# Substitutions in a nanobody against a Burkholderia GYD domain-containing protein

The target is a GYD domain-containing protein from Burkholderia.

Target sequence: MPTFVMLTRLSPDAVRTPEKLAELEHHAVHRLQKTCGQIEWLHNFALMGPHDYLDIFTAPDLDTAFRVSASMRTLGHASVEVFPAVEWKAFKALVASLD

Starting nanobody, numbered sequentially: QVKLQQSGGGLVQPGGSLRLSCAASESISNVPGAGWYRQAPGNQRELVATIDDRGNADYADSVKGRFTISRDNAKNTVYLQMNNLEPGDTAVYYCNLFSSEVVLLFRLYWGQGTQVTVSS

Computed backbone of the complex, before any changes:
């Protein structure tokens, strides 16, 4: 299955309000549960940079990856960027095949 | 590191009942979501039922009225009561938990799977 990298940045408002955070998590879980049977989370990291989280997951197709992104983005308290990715070994093999 | 241990599957006749259990190694009291999924050979894993930390349950149309999801926080266990089973319910059933210790940083844990076979 294709690999995706997801970067999440929370709005300052979401971090400052505990009750709002609980409701945000409830909505996110509800949406992701409809999709999560088709995905596998490989890694979940907290970051020290301009983004708050890095999540690495696999999904069978682009539609599923879009559903993950949309589930988070439409909550209004986070920005989410999703990138298709390949493991380094697979990338090297691809490059070797270009010539 | 939450570990999930499933039990309760097996072979049953059409119209029969089974209760699946999914015991967690840690407290589930604050886990915002739990669910049951199933996978028949050659198919993708499909959602069967979900339950949130408020006790609200939701079901796939194909099982509504026959299956009931519940959670017992004192026993750290999620259940799926399956009634009036049909051959089409034959699959490997997986439980999962959405664990969250930090806002929107979810860890998805899966049980090992339990075979349910409904022989016609």

All structures and binding changes here are computed predictions, unconfirmed by measurement.

## Glycine 35 to leucine, valine 102 to proline, leucine 104 to lysine

Would these substitutions make the nanobody a poorer binder?

Yes, a far poorer one is predicted, so the starting design remains the parent. In CDR3, Leu104 originally contacts target Leu10, Tyr53 and Met72. Burying a charge there may be costly, but the variant cannot be placed reliably and no substitution is isolated.

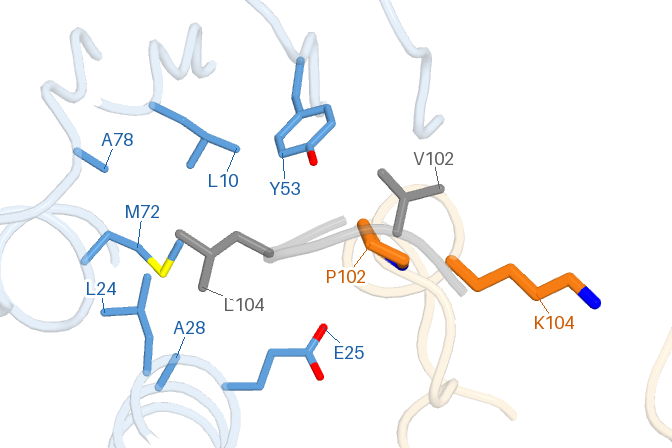
Leucine 104 to lysine and valine 102 to proline, overlaid on the parent's pose near target Leu10, Tyr53 and Met72, with old side chains gray, new ones orange and target residues blue. Only one of the repeated predictions is pictured each time, with dashes for its possible hydrogen bonds; the text goes by what most predictions agree on, which may be fewer bonds.

## Serine 100 to lysine, valine 103 to tyrosine

Is this pair likely to hurt the interaction?

No, predicted binding stays about the same, and the parent stands. Lys100 rests against target Glu25 without serine's hydrogen bond. Tyr103 loses valine's contacts with target Leu10 and Leu21 but keeps the backbone hydrogen bond to Tyr53, which may matter more.

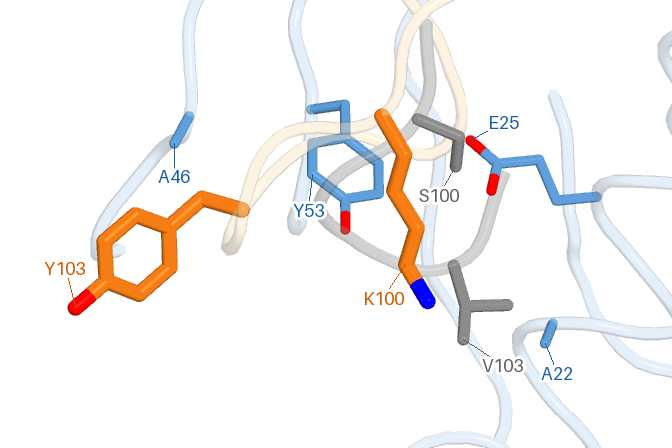
Valine 103 to tyrosine and serine 100 to lysine, near target Glu25 and Tyr53.

## Alanine 34 to methionine, valine 103 to proline

Is this step positive, negative or null for affinity?

Positive, by prediction, and both substitutions enter the parent. The positions keep their backbone hydrogen bonds to target Gln33 and Tyr53, respectively, while Pro103 touches target Leu21 but no longer Leu10. These contacts do not explain the gain, though proline may stiffen CDR3.

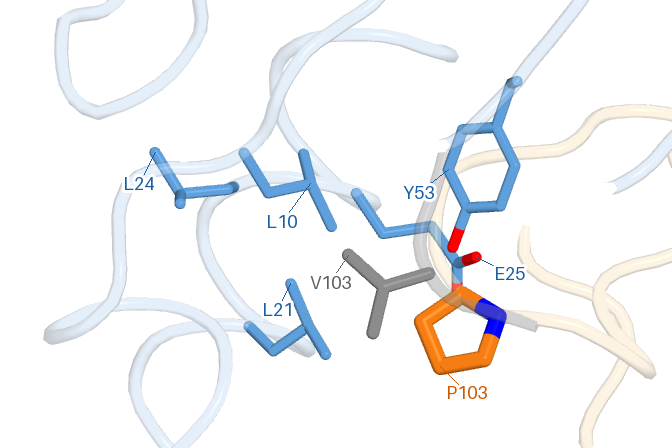
Valine 103 to proline, near target Leu10, Leu21 and Tyr53.

## Proline 32 to methionine, asparagine 96 to leucine, phenylalanine 106 to tyrosine

Is this variant a stronger binder than the parent, or a weaker one?

A much weaker one, as computed, with no dependable structure. The parent's Phe106 lies against target Ala28, Val29, Leu32 and Met72. Tyrosine's hydroxyl may suit this nonpolar patch poorly, although either companion substitution could be responsible.

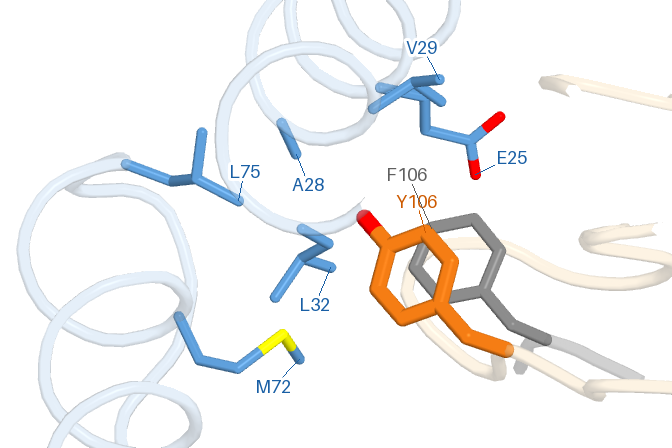
Phenylalanine 106 to tyrosine, near target Ala28, Leu32 and Met72.

## Serine 100 to alanine, phenylalanine 106 to glycine

Does this pair favor binding or disfavor it?

It strongly disfavors predicted binding, leaving the nanobody's placement uncertain. The parent's Ser100 only grazes target Glu25, so the likelier cause is removing Phe106's ring from the target helix.

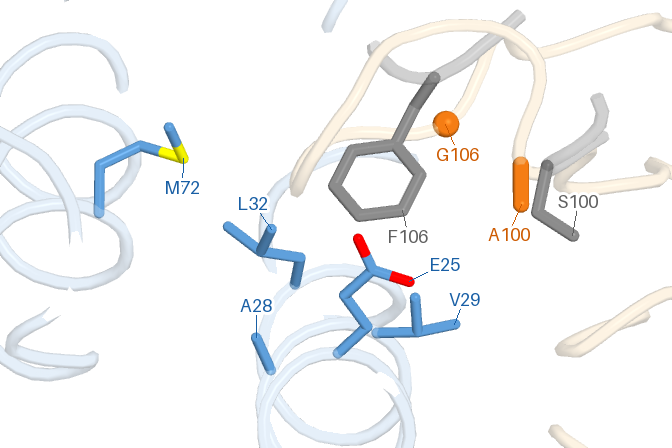
Phenylalanine 106 to glycine and serine 100 to alanine, near target Glu25, Val29 and Leu32.

## Phenylalanine 98 to leucine, leucine 104 to arginine

Does the nanobody bind better with these substitutions?

No, it is predicted to bind far worse, without a clear pose. The parent's Leu104 now nestles among target Leu10, Leu21, Leu24 and Met72, probably a poor home for charge. Shrinking Phe98 might also loosen packing against target Val29 and Leu32.

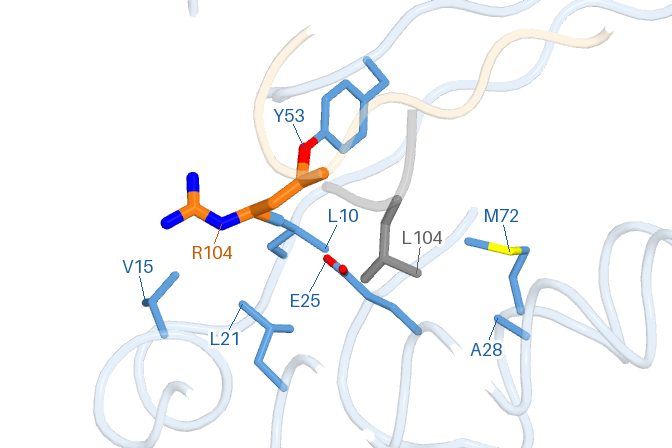
Leucine 104 to arginine, near target Leu10, Leu21 and Met72.

## Proline 32 to isoleucine, glycine 33 to tyrosine, phenylalanine 98 to tyrosine

Suppose all three were present. Would binding suffer?

Yes, it is expected to. In the parent, Pro32 and Phe98 meet target Val29, which Gly33 only brushes. Added bulk could crowd this helix, but there is no trustworthy structure to check.

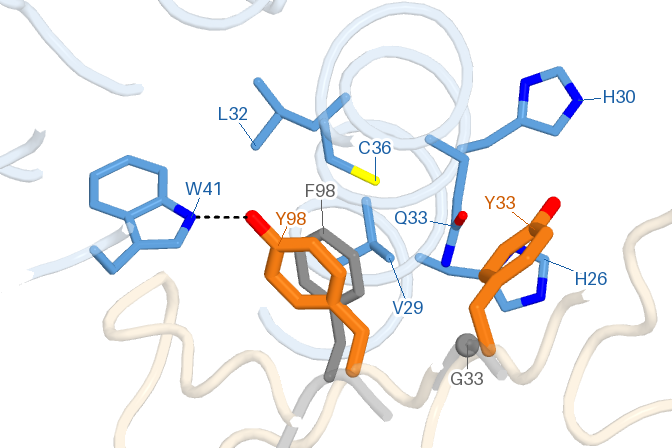
Phenylalanine 98 to tyrosine and glycine 33 to tyrosine, near target Val29 and Gln33.

## Proline 32 to threonine, glycine 33 to asparagine, leucine 104 to arginine

Is this combination likely to hurt the interaction?

Yes, severely, according to the prediction, and no reliable pose emerges. Arginine again replaces the hydrophobic Leu104, with different companions, which strengthens the suspicion that the target's pocket rejects charge.

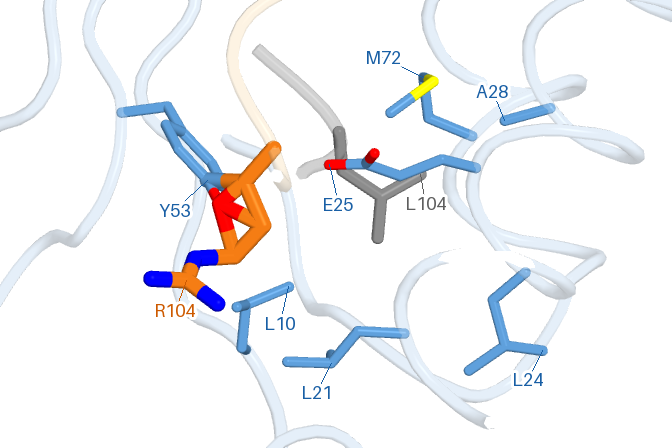
Leucine 104 to arginine, near target Leu10, Leu24 and Met72.

## Leucine 104 to valine, leucine 105 to phenylalanine

How does this pair rate for affinity?

Negative, as modelled. The shorter Val104 keeps target Leu10 and Met72 but loses Leu21, Leu24 and Glu25. Phe105 leaves leucine's site by target Tyr53 for one by Leu32 and Trp41, while binder Phe106 loses target Leu32. Underfilling and loop rearrangement could both contribute.

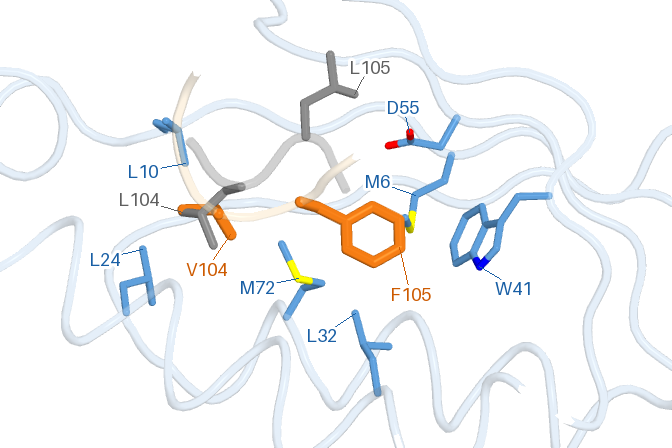
Leucine 105 to phenylalanine and leucine 104 to valine, near target Leu10, Trp41 and Met72.

## Proline 32 to valine, aspartate 52 to tyrosine, leucine 108 to methionine

Which describes this variant, stronger than the parent or weaker?

Weaker, in the prediction. Val32 and Met108 keep their predecessors' partners, while CDR2 position 52 shifts from target His26 to His30. New hydrogen bonds appear elsewhere, but perhaps do not repay losses such as Met34's backbone bond to target Gln33.

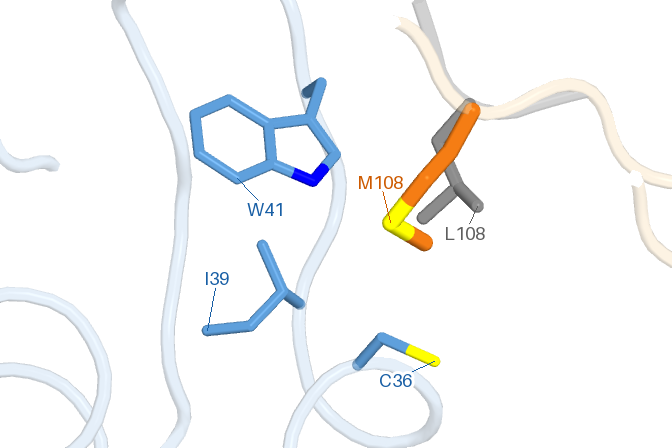
Leucine 108 to methionine, near target Cys36 and Trp41.

## Leucine 104 to threonine

Does threonine here favor binding or disfavor it?

It sharply disfavors computed binding, and the complex is left ill-defined. This lone substitution isolates position 104: a small polar side chain apparently cannot replace leucine among target Leu10, Leu21, Leu24 and Met72.

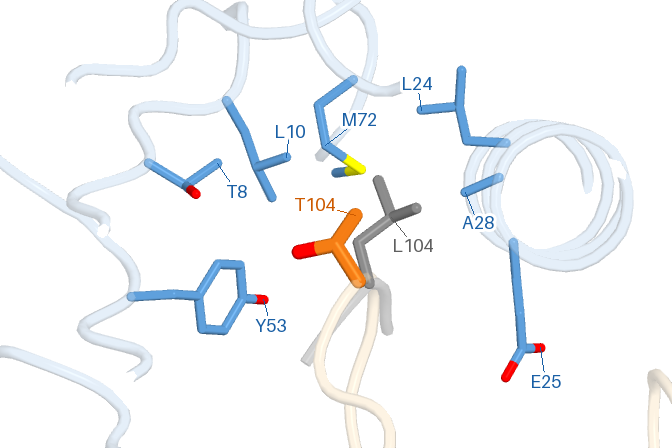
Leucine 104 to threonine, near target Leu10, Leu24 and Met72.

## Valine 102 to aspartate

Does the nanobody bind better with aspartate here?

No, about the same is predicted, and the parent is kept. Valine leans on target Tyr53, whereas aspartate hardly reaches it, suggesting that this contact contributes little.

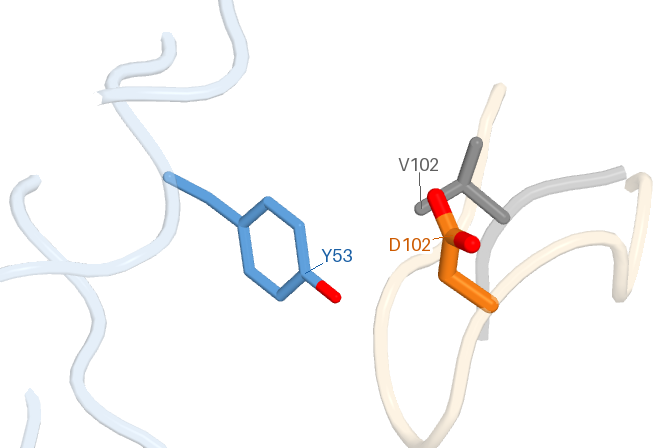
Valine 102 to aspartate, beside target Tyr53.

## Glycine 33 to arginine, phenylalanine 106 to leucine, arginine 107 to glycine

Would this trio make a poorer binder?

Yes, by prediction. Arg33 gains contacts along the target helix, but its neighbors Pro32 and Met34 lose theirs. Leu106 leaves that helix for target Tyr53 and Asp55, and Gly107 gives up target Asn44. The blame cannot be divided.

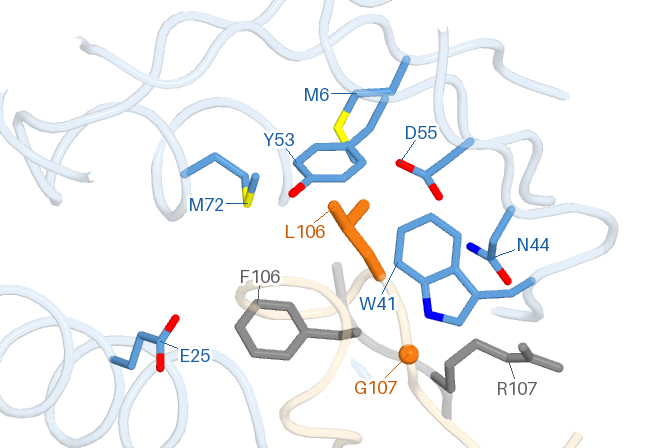
Phenylalanine 106 to leucine and arginine 107 to glycine, near target Asn44, Tyr53 and Asp55.

## Proline 32 to glycine, serine 100 to glutamate

Is this step likely to hurt the interaction?

Yes, modelled binding weakens. Glu100 brings a negative charge beside target Glu25, and Gly32 loses most of proline's packing against target Glu25 and Val29. Repulsion and lost contact are both plausible causes.

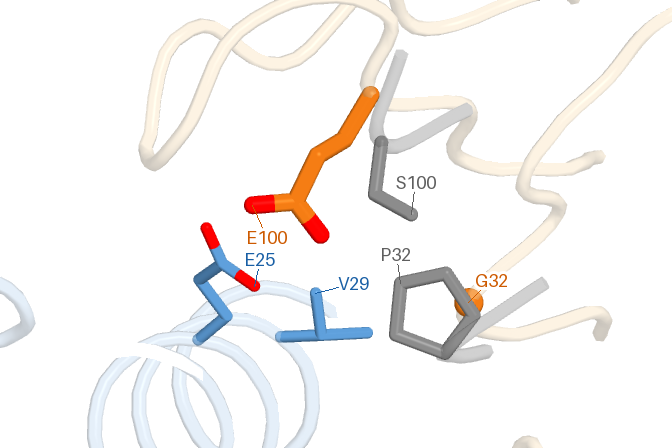
Proline 32 to glycine and serine 100 to glutamate, near target Glu25 and Val29.

## Leucine 105 to glutamine

Is glutamine here positive, negative or null for affinity?

Positive, as computed, and it joins the parent. Leucine lies across target Asn44, Phe45, Ala46 and Tyr53. Glutamine keeps the Tyr53 contact and adds hydrogen bonds to target Asp55 and the Phe45 backbone, probably satisfying polar groups that leucine cannot.

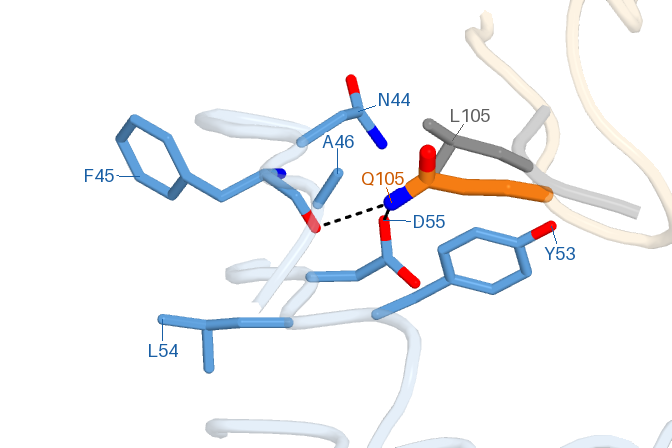
Leucine 105 to glutamine, near target Phe45, Tyr53 and Asp55.

## Phenylalanine 98 to tryptophan, phenylalanine 106 to leucine

Is this variant stronger than the parent, or weaker?

Neither; predicted binding is about equal, so the parent stays. Trp98 adds contact with target Trp41 and a hydrogen bond to Gln33, while Leu106 loses target Ala28, Leu32 and Met72. Gain and loss may cancel.

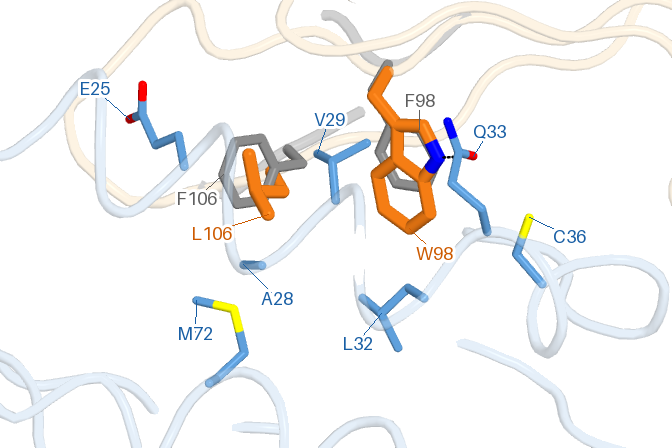
Phenylalanine 106 to leucine and phenylalanine 98 to tryptophan, near target Val29, Leu32 and Gln33.

## Glycine 33 to leucine, proline 103 to phenylalanine

Do these substitutions favor binding or disfavor it?

They disfavor it in the model, although Leu33 settles against target Val29 and Gln33, and Phe103 reaches target Leu10 and Leu24. Binder Met34 and Phe98 both lose their hold on target Gln33, so the extra bulk may displace useful interactions.

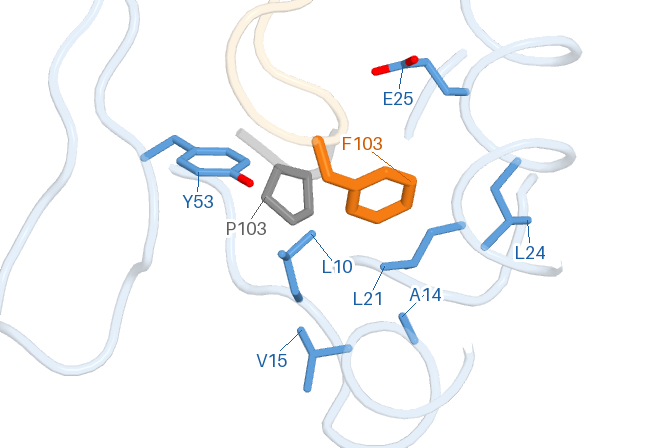
Proline 103 to phenylalanine, near target Leu10, Leu21 and Leu24.

## Proline 32 to leucine, phenylalanine 98 to tryptophan

Does the nanobody bind better with this pair?

Yes, better binding is predicted, and both are carried forward. Binder Leu32 touches target Glu25 as well as Val29, and Trp98 trades target Gln33 and Cys36 for Trp41. Binder Asn30, Arg107 and Trp110 gain hydrogen bonds. The larger side chains may fit more snugly, but neither is tested alone.

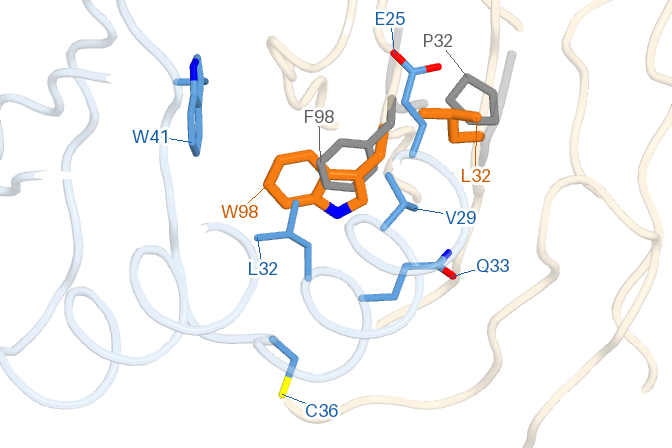
Phenylalanine 98 to tryptophan and proline 32 to leucine, near target Glu25, Val29 and Trp41.

## Valine 102 to alanine, phenylalanine 106 to leucine, leucine 108 to serine

Suppose these three were present. Would the binder be poorer?

No, it is predicted to be better, and it becomes the parent. Ala102 still touches target Tyr53, Leu106 keeps only target Val29 and Leu32, and Ser108 exchanges nonpolar packing for a hydrogen bond to target Trp41. Binder Trp98, Pro103 and Leu104 gain target Ile39, Val15 and Met72, respectively, so smaller side chains may together let CDR3 reseat.

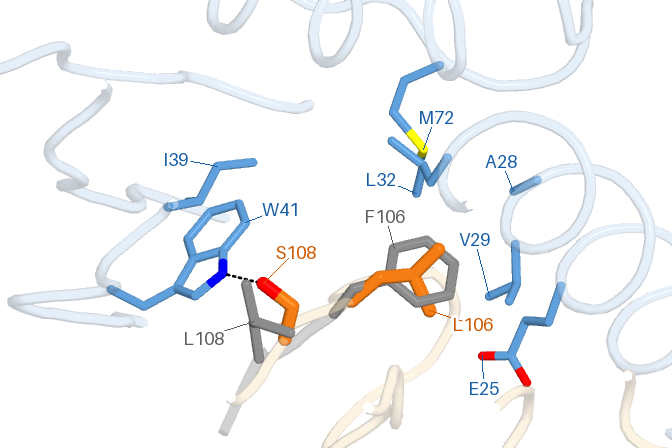
Phenylalanine 106 to leucine and leucine 108 to serine, near target Val29, Leu32 and Trp41.

## The resulting design

This last variant is the best overall, with far better predicted binding than the start. It carries Leu32, Met34, Trp98, Ala102, Pro103, Gln105, Leu106 and Ser108.

Its sequence: QVKLQQSGGGLVQPGGSLRLSCAASESISNVLGMGWYRQAPGNQRELVATIDDRGNADYADSVKGRFTISRDNAKNTVYLQMNNLEPGDTAVYYCNLWSSEAPLQLRSYWGQGTQVTVSS

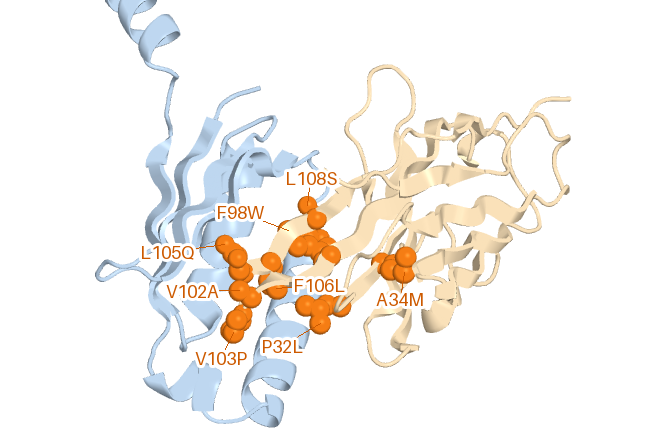
The final complex, with the target pale blue, the binder pale orange and side chains that differ from the start as orange spheres.

## What does this target want from a binder?

The predictions favor a CDR3 that combines hydrophobic anchors with well-placed polar groups. The clearest evidence supports leucine at 104, in the pocket around target Leu10, Leu24 and Met72, and glutamine at 105, hydrogen bonding to target Asp55.

Combined substitutions suggest an aromatic residue at binder position 98 and nonpolar ones at 32 and 106, covering the helix around target Val29. Whether leucine serves at 106 depends on its companions. Binder Met34 and Pro103 supply backbone hydrogen bonds, CDR2 meets target Glu23 and His26, and binder position 102 is tolerant.

The predictions argue against charged or smaller residues at 104. Less certainly, since these never appear alone, they also discourage glycine or tyrosine at 106, glutamate at 100, and replacing the binder's Gly33.